# Side-chain replacements in a nanobody against an anti-sigma factor antagonist

The target is an anti-sigma factor antagonist from Streptosporangiales.

Target sequence: MDVLEMTRHRHGESIVVSLAGEVDVDNASKVRKCLDEAAESPGSRLVVDLSNLTFIDTTGLGVLVRLLASLRERDGTMSLVAPDGQVLRRLRRTNLAPLFPIFDTLSQALD

Starting nanobody, numbered sequentially along the chain: QLQLVESGGGLVQAGGSLRLSCTASGFTNFMGWFRQGPGKEREFVASILISIDLTYYADSVKGRFTISRDNAKNTLYLQMNSLKSEDTAVYYCATPRNLRNYGFKARDFDYWGKGTRVTVSS

Modelled complex:
């Protein structure tokens, strides 16, 4: 059993992908594939919910950044749900937080 | 005021190598190289997100060019190997004012050097 669970659902015009557990080099390619599939359509509105993620390394952060670039090329958007915790602190320490709209809760990201 | 200064351009035979440098007067987390050939628009070559060492390359240069950085010297490098005549251009380093407009097009970048010329002869 992977230490990572991924779920996907549509909420209005947004697609929500929730990640729970840990993301690292061993499973980053699975995360990339899941997110790419969720964001296939031009103009996709993607929300990545990281609130149940306990760890993400630089490989996982790279997956998020690469997808953001791809979405912007196709007029899509990508927001993160990352409440106060290890994931948000890592985004800040790597100076990546300014790249994304970041919300405390999923409901805030969908409003 | 952020300033970028490129160097290392010159004349080289096809198949040869050059290393370009770009010294920045301040720290940035995202920097890139662009080039402009005769009669063409500026095109993306390579970029790096420094904090996580995430690199991007245009398809035309993948496997031949390598972007890197020396943090102690605040200097960005572009190692160009296996040069072709179509690589002839003025090469520019660039950085955005902030990351809200993150992307790979010239319009996404705000600060530019004056460029360094690379000529690749047959």
């Amino acid at each position: 059993m992977d230490v990572l669970e991924m779920t996907r659902h549509r909420h209005g015009e947004s697609i929500v992908v929730s990640l729970a557990g840990e993301v690292d080099v061993d499973n980053a390619s699975k995360v990339r594939k899941c997110l790419d599939e969720a964001a296939e359509s031009p103009g996709s509105r993607l929300v990545v919910d990281l609130s149940n993620l306990t760890f993400i390394d630089t490989t996982g952060l790279g997956v998020l950044v690469r997808l953001l670039a791809s979405l912007r090329e196709r007029d899509g958007t990508m927001s993160l749900v990352a409440p106060d915790g290890q994931v948000l602190r890592r985004l800040r320490r790597t100076n990546l937080a300014p790249l994304f709209p970041i919300f405390d809760t999923l409901s805030q990201a969908l409003d | 005021q952020l300033q970028l200064v490129e160097s290392g351009g010159g004349l080289v035979q096809a198949g040869g190598s050059l290393r370009l440098s770009c010294t920045a007067s301040g720290f940035t987390n995202f920097m890139g190289w662009f080039r402009q050939g005769p009669g063409k628009e500026r095109e993306f070559v390579a970029s790096i997100l420094i904090s996580i060492d995430l690199t991007y390359y245009a398809d035309s240069v993948k496997g031949r060019f390598t972007i890197s950085r020396d943090n102690a010297k605040n200097t960005l490098y572009l190692q160009m190997n296996s040069l072709k005549s179509e690589d002839t251009a003025v090469y520019y380093c660039a950085t955005p004012r902030n990351l809200r407009n993150y992307g790979f097009k010239a319009r996404d970048f705000d600060y530019w050097g004056k460029g360094t010329r690379v000529t690749v002869s047959s």

Nothing here is measured: every structure and outcome is a computed prediction.

## Mutant 1

Once S51->T + Y56->F + A106->P is in place, the binder is predicted to hold the target more tightly. Binder T51 keeps serine's hydrogen bond to the backbone of target T94, and binder F56 rests against target R66 as tyrosine does. Position 106 makes no lasting contact either way, while binder L54 gains one with target G62.

No single replacement can take the credit. All three carry forward into the template, the best design so far, from which the next mutant is made.

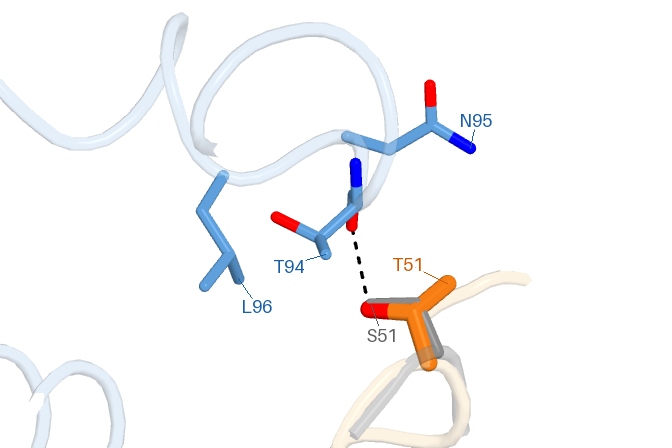
S51->T beside target T94, N95 and L96, with the old side chain gray, the new one orange and target residues blue. In every panel, a dashed line is a polar contact in that particular model; the text goes by what most predictions agree on, which may be fewer bonds.

## Mutant 2

For Y102->L, the predicted call is better binding. The binder's tyrosine lies against target A69 and L99 and makes a backbone hydrogen bond to target R72. Leucine only grazes these residues and target V65.

The lighter contacts do not explain the gain, though a smaller nonpolar side chain may be easier to accommodate beside these helices. L102 joins the template.

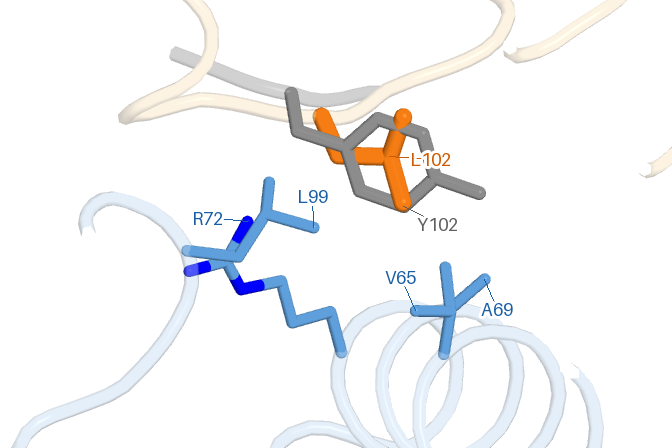
Y102->L with target V65, A69, R72 and L99.

## Mutant 3

Our model estimates that T55->A leaves binding about the same. Binder position 55 makes a backbone hydrogen bond to target R66 with either residue. A main-chain bond can survive the trimming of a side chain, which probably explains the tolerance. The template keeps T55.

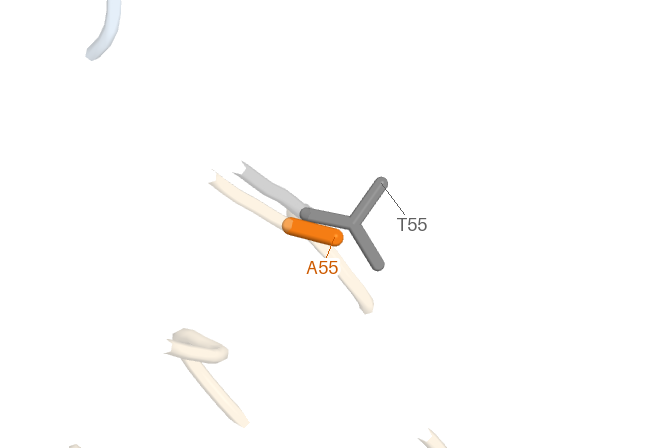
T55->A, with no target residue near enough to be drawn.

## Mutant 4

Under F27->I + L54->I + L102->Y, predicted binding is far worse. Binder position 27 loses a faint contact with target N95. Binder I54 still meets target G62 and R66 but loses V65, perhaps because isoleucine branches closer to the backbone than leucine.

Binder Y102 sits against target L68, A69 and L99 and regains the backbone bond to R72. These added contacts do not rescue the combination, and the template stands.

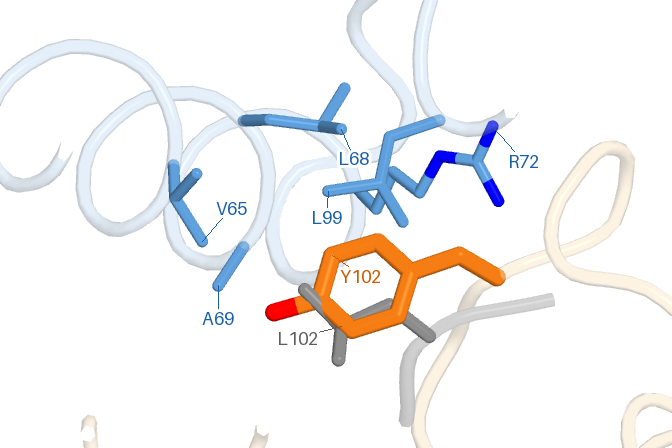
L102->Y with target V65, L68, A69, R72 and L99.

## Mutant 5

The L54->P mutant's predicted affinity sinks far below the template's. Binder L54 covers G62, V65 and R66 on a target helix, where glycine's lack of a side chain leaves room for a nonpolar group.

With proline, the model cannot place the binder reliably, so the new contacts are unknown. Proline's shorter reach and constrained backbone are plausible causes. L54 stays.

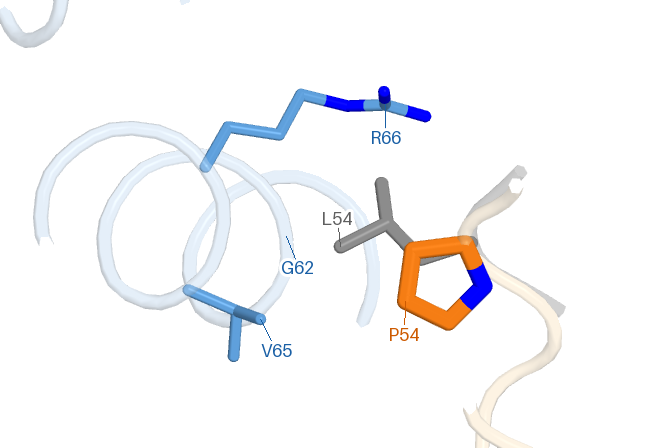
L54->P with target G62, V65 and R66.

## Mutant 6

Once T51->I + L54->Y + L102->F is introduced, the binder is expected to bind far more loosely. In the template, these positions bond to target T94, cover target G62, V65 and R66, and brush the area around target A69, respectively.

The mutant has no dependable bound structure. All three side chains grow, so crowding is possible, but no one replacement can be blamed. None is kept.

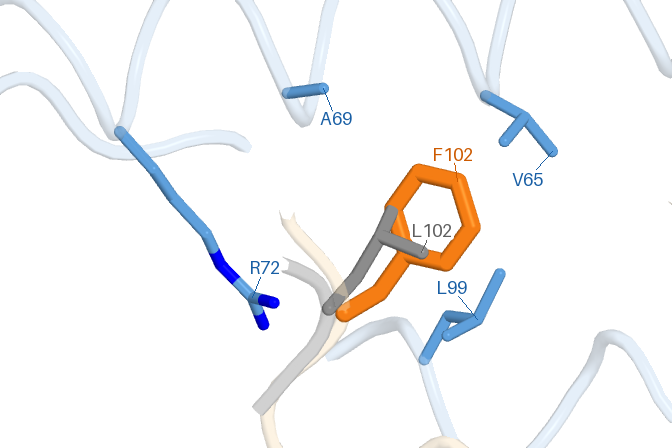
L102->F with target V65, A69, R72 and L99.

## Mutant 7

For L99->D + L102->E, the computed call is far worse binding. In the template, binder L99 meets the target's own L99, and binder L102 skims target V65, A69, R72 and L99.

The model finds no convincing arrangement for the mutant. Burying carboxylates against a mostly nonpolar patch is costly, and target R72 apparently cannot compensate. Both leucines remain.

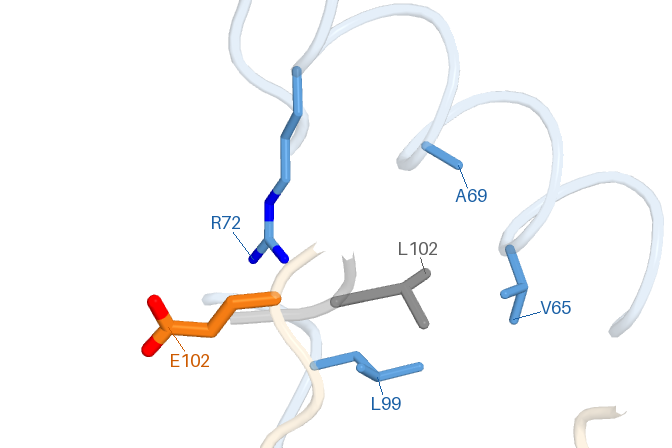
L102->E, laid onto the template's pose, with target V65, A69, R72 and L99.

## Mutant 8

Our model estimates that L54->M greatly diminishes binding. Methionine touches target G62, V65 and R66 just as leucine does, so the contacts do not account for the loss.

Its flexible, unbranched chain may fill the site less snugly or cost more to hold still. Being nonpolar seems insufficient at binder position 54, and the template keeps leucine.

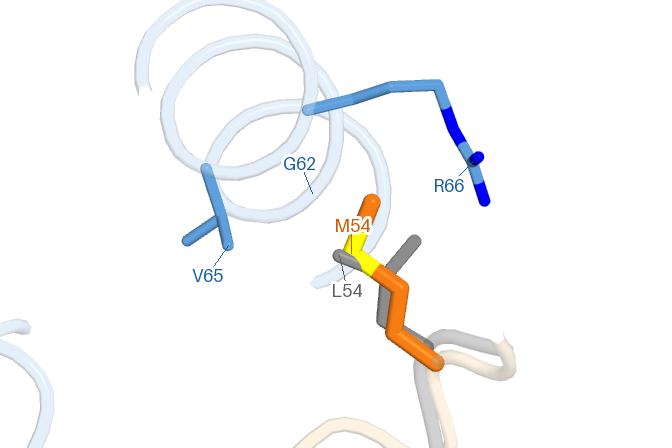
L54->M with target G62, V65 and R66.

## Mutant 9

Under F56->Y + L102->F + K105->R, modelled binding is far worse. Binder position 56 stays against target R66, and position 105 has no stable contact before or after.

Binder F102 engages target V65, A69 and L99 more fully than leucine and adds a backbone hydrogen bond to R72. As in mutant 4, a ring at 102 accompanies both richer contacts and a poorer result. The template is unchanged.

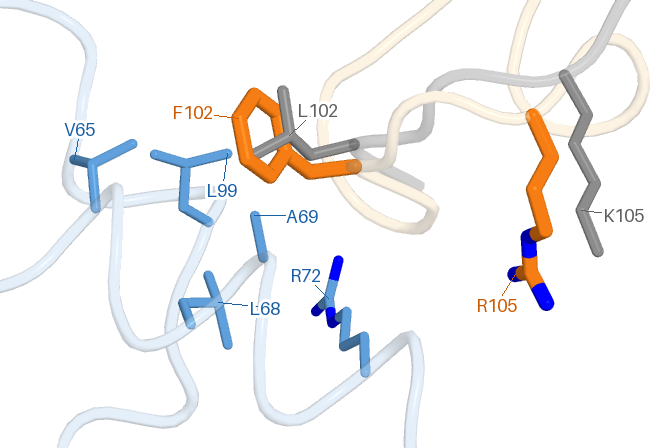
L102->F + K105->R with target V65, L68, A69, R72 and L99.

## Mutant 10

The T28->S + N101->V mutant's predicted affinity rises above the template's. Binder position 28 has no persistent contact with either residue. Binder N101 lightly touches target R72, whereas valine also brushes target L99.

A nonpolar side chain may suit the edge of this patch better than an amide, but the contact is faint and neither replacement is tested alone. Both enter the template.

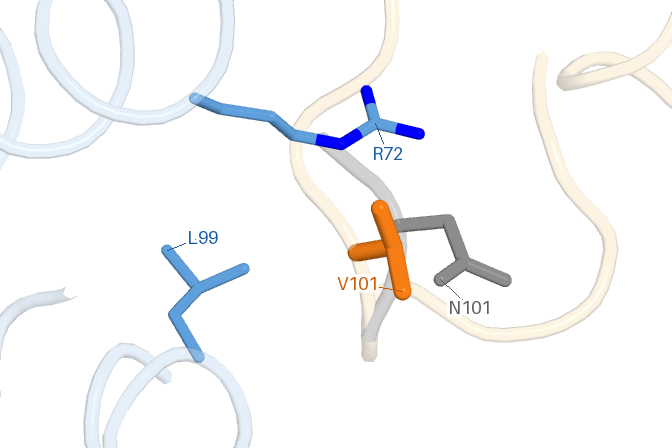
N101->V with target R72 and L99.

## Mutant 11

Once T51->S is made, the binder is predicted to bind much as before. Both residues lie against target T94 and hydrogen-bond to its backbone, so the shared hydroxyl probably matters more than threonine's methyl group.

This hints that the gain in mutant 1 owes more to its other replacements. The template retains T51.

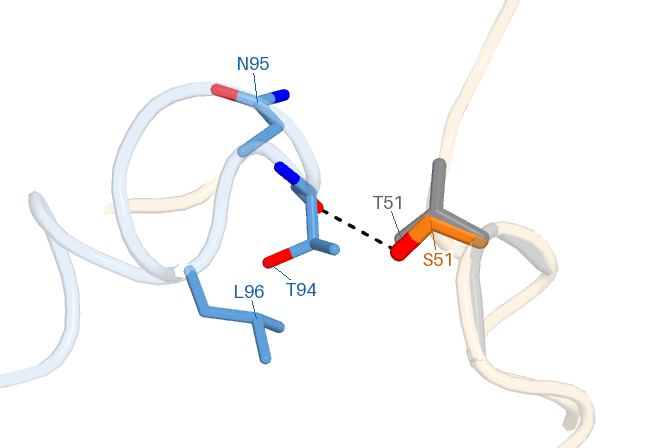
T51->S with target T94, N95 and L96.

## Mutant 12

For L99->W + R100->L + G103->W, the predicted call is far worse binding. Binder W99 meets target N95 instead of target L99. Binder L100 settles against target P98 and L99, which arginine only skims, and binder W103 makes a new contact with target R72.

Losing the leucine pair, a charge or glycine's flexibility could each outweigh these additions. Nothing carries forward.

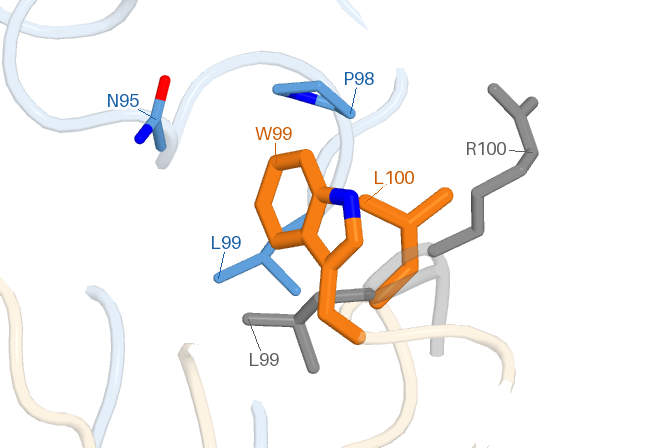
L99->W + R100->L with target N95, P98 and L99.

## Mutant 13

Our model estimates that F56->Y diminishes binding. In the current template, binder F56 makes glancing contact with target V65, R66 and A69; tyrosine grazes only V65 and R66.

The added hydroxyl may be poorly accommodated here, with no hydrogen bond to the target to repay it. This single replacement supports a role for F56 in mutant 1, and phenylalanine stays.

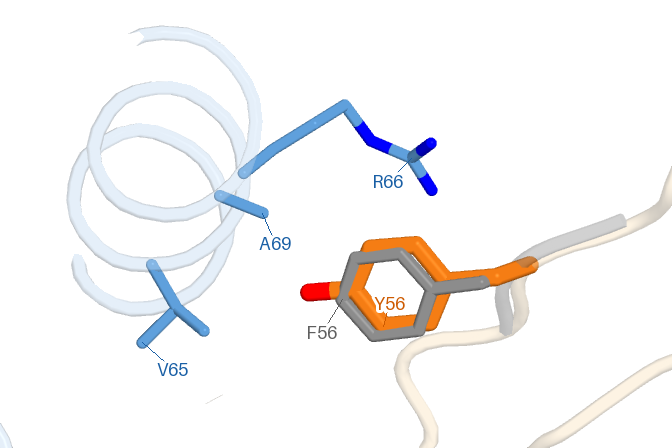
F56->Y with target V65, R66 and A69.

## Mutant 14

Under D108->T, predicted binding is essentially unaffected. Neither side chain holds a lasting contact with the target, which probably explains why removing this charge matters little. The template keeps D108.

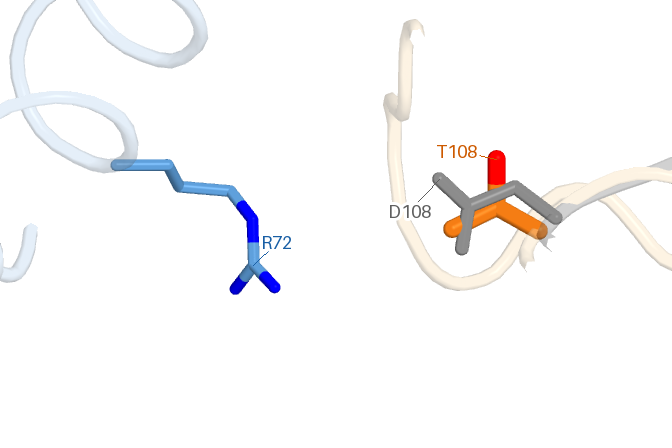
D108->T with target R72.

## Mutant 15

The N29->D + G103->E mutant's computed affinity falls far below the template's. Binder N29 brushes target T94, N95 and L96, whereas aspartate rests on N95 and hydrogen-bonds to it. Binder position 103 has no stable contact either way, and binder L54 loses its contact with target R66.

The new bond may not repay the cost of partly burying a charge, or replacing glycine may distort the binder's loop. Neither replacement is kept.

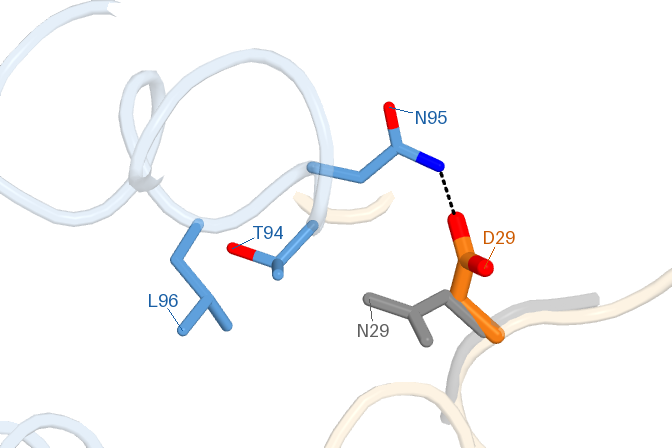
N29->D with target T94, N95 and L96.

## Mutant 16

Once T51->S + F56->Y + L102->F is in place, the binder is predicted to bind far more loosely. Binder S51 keeps the bond to target T94, and binder Y56 keeps light contact with target V65, R66 and A69. Binder L102 rests on target A69 in this template; phenylalanine adds target V65, L68 and L99 and a backbone bond to R72.

Alone, T51->S is neutral and F56->Y costs less than this. Suspicion therefore falls on F102, although the replacements may interact. The template stands.

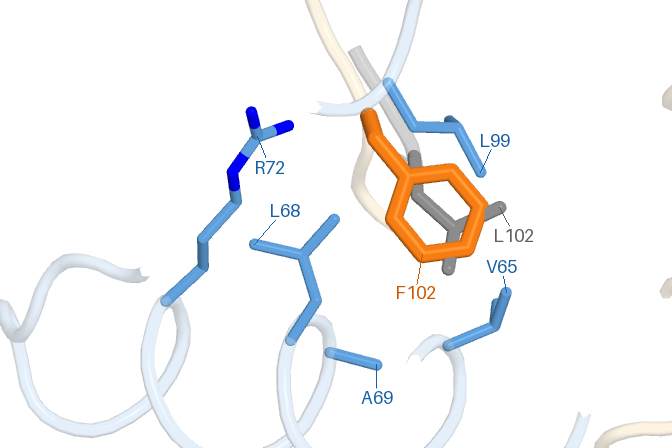
L102->F with target V65, L68, A69, R72 and L99.

## The resulting design

The best design is mutant 10, which carries T28->S + S51->T + Y56->F + N101->V + Y102->L + A106->P. It is predicted to bind far better than the starting nanobody, and its interface is modelled with confidence.

Final sequence: QLQLVESGGGLVQAGGSLRLSCTASGFSNFMGWFRQGPGKEREFVASILITIDLTFYADSVKGRFTISRDNAKNTLYLQMNSLKSEDTAVYYCATPRNLRVLGFKPRDFDYWGKGTRVTVSS

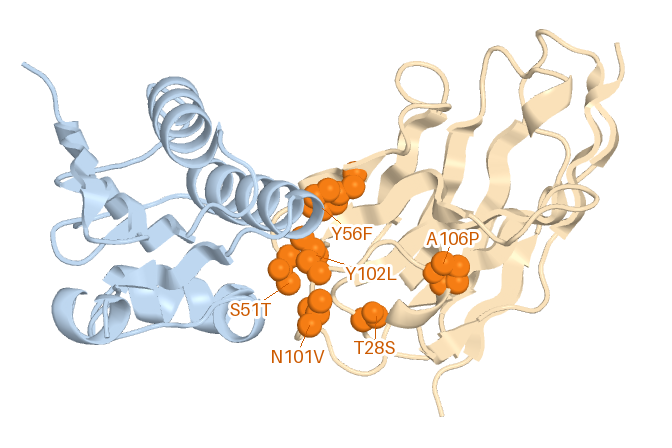
The whole final complex, with the target pale blue, the binder pale orange and side chains that differ from the start as orange spheres.

## What this target wants from a binder

The predictions favor a closely fitted nonpolar surface against the target's helices. Binder L49 covers target V65 and L96, binder I52 meets target T58, L61, T94 and L96, and binder F104 rests on target A69, though none of these is varied. Binder position 54, over target G62, V65 and R66, favors leucine: even methionine fares far worse. Binder L99 pairs with target L99.

Polar anchors appear more tolerant. Serine or threonine at binder position 51 bonds to the backbone of target T94, and threonine or alanine at 55 supports the backbone bond to target R66. Phenylalanine is favored over tyrosine at binder position 56, and leucine over tyrosine at 102. Valine at 101 is favored together with serine at 28.

The predictions argue against proline at binder position 54 and rings at 102, even when a ring adds contacts. Acidic residues at 29, 99, 102 or 103 and tryptophan at 99 or 103 also look unfavorable, although they, like phenylalanine at 102, appear only in combinations.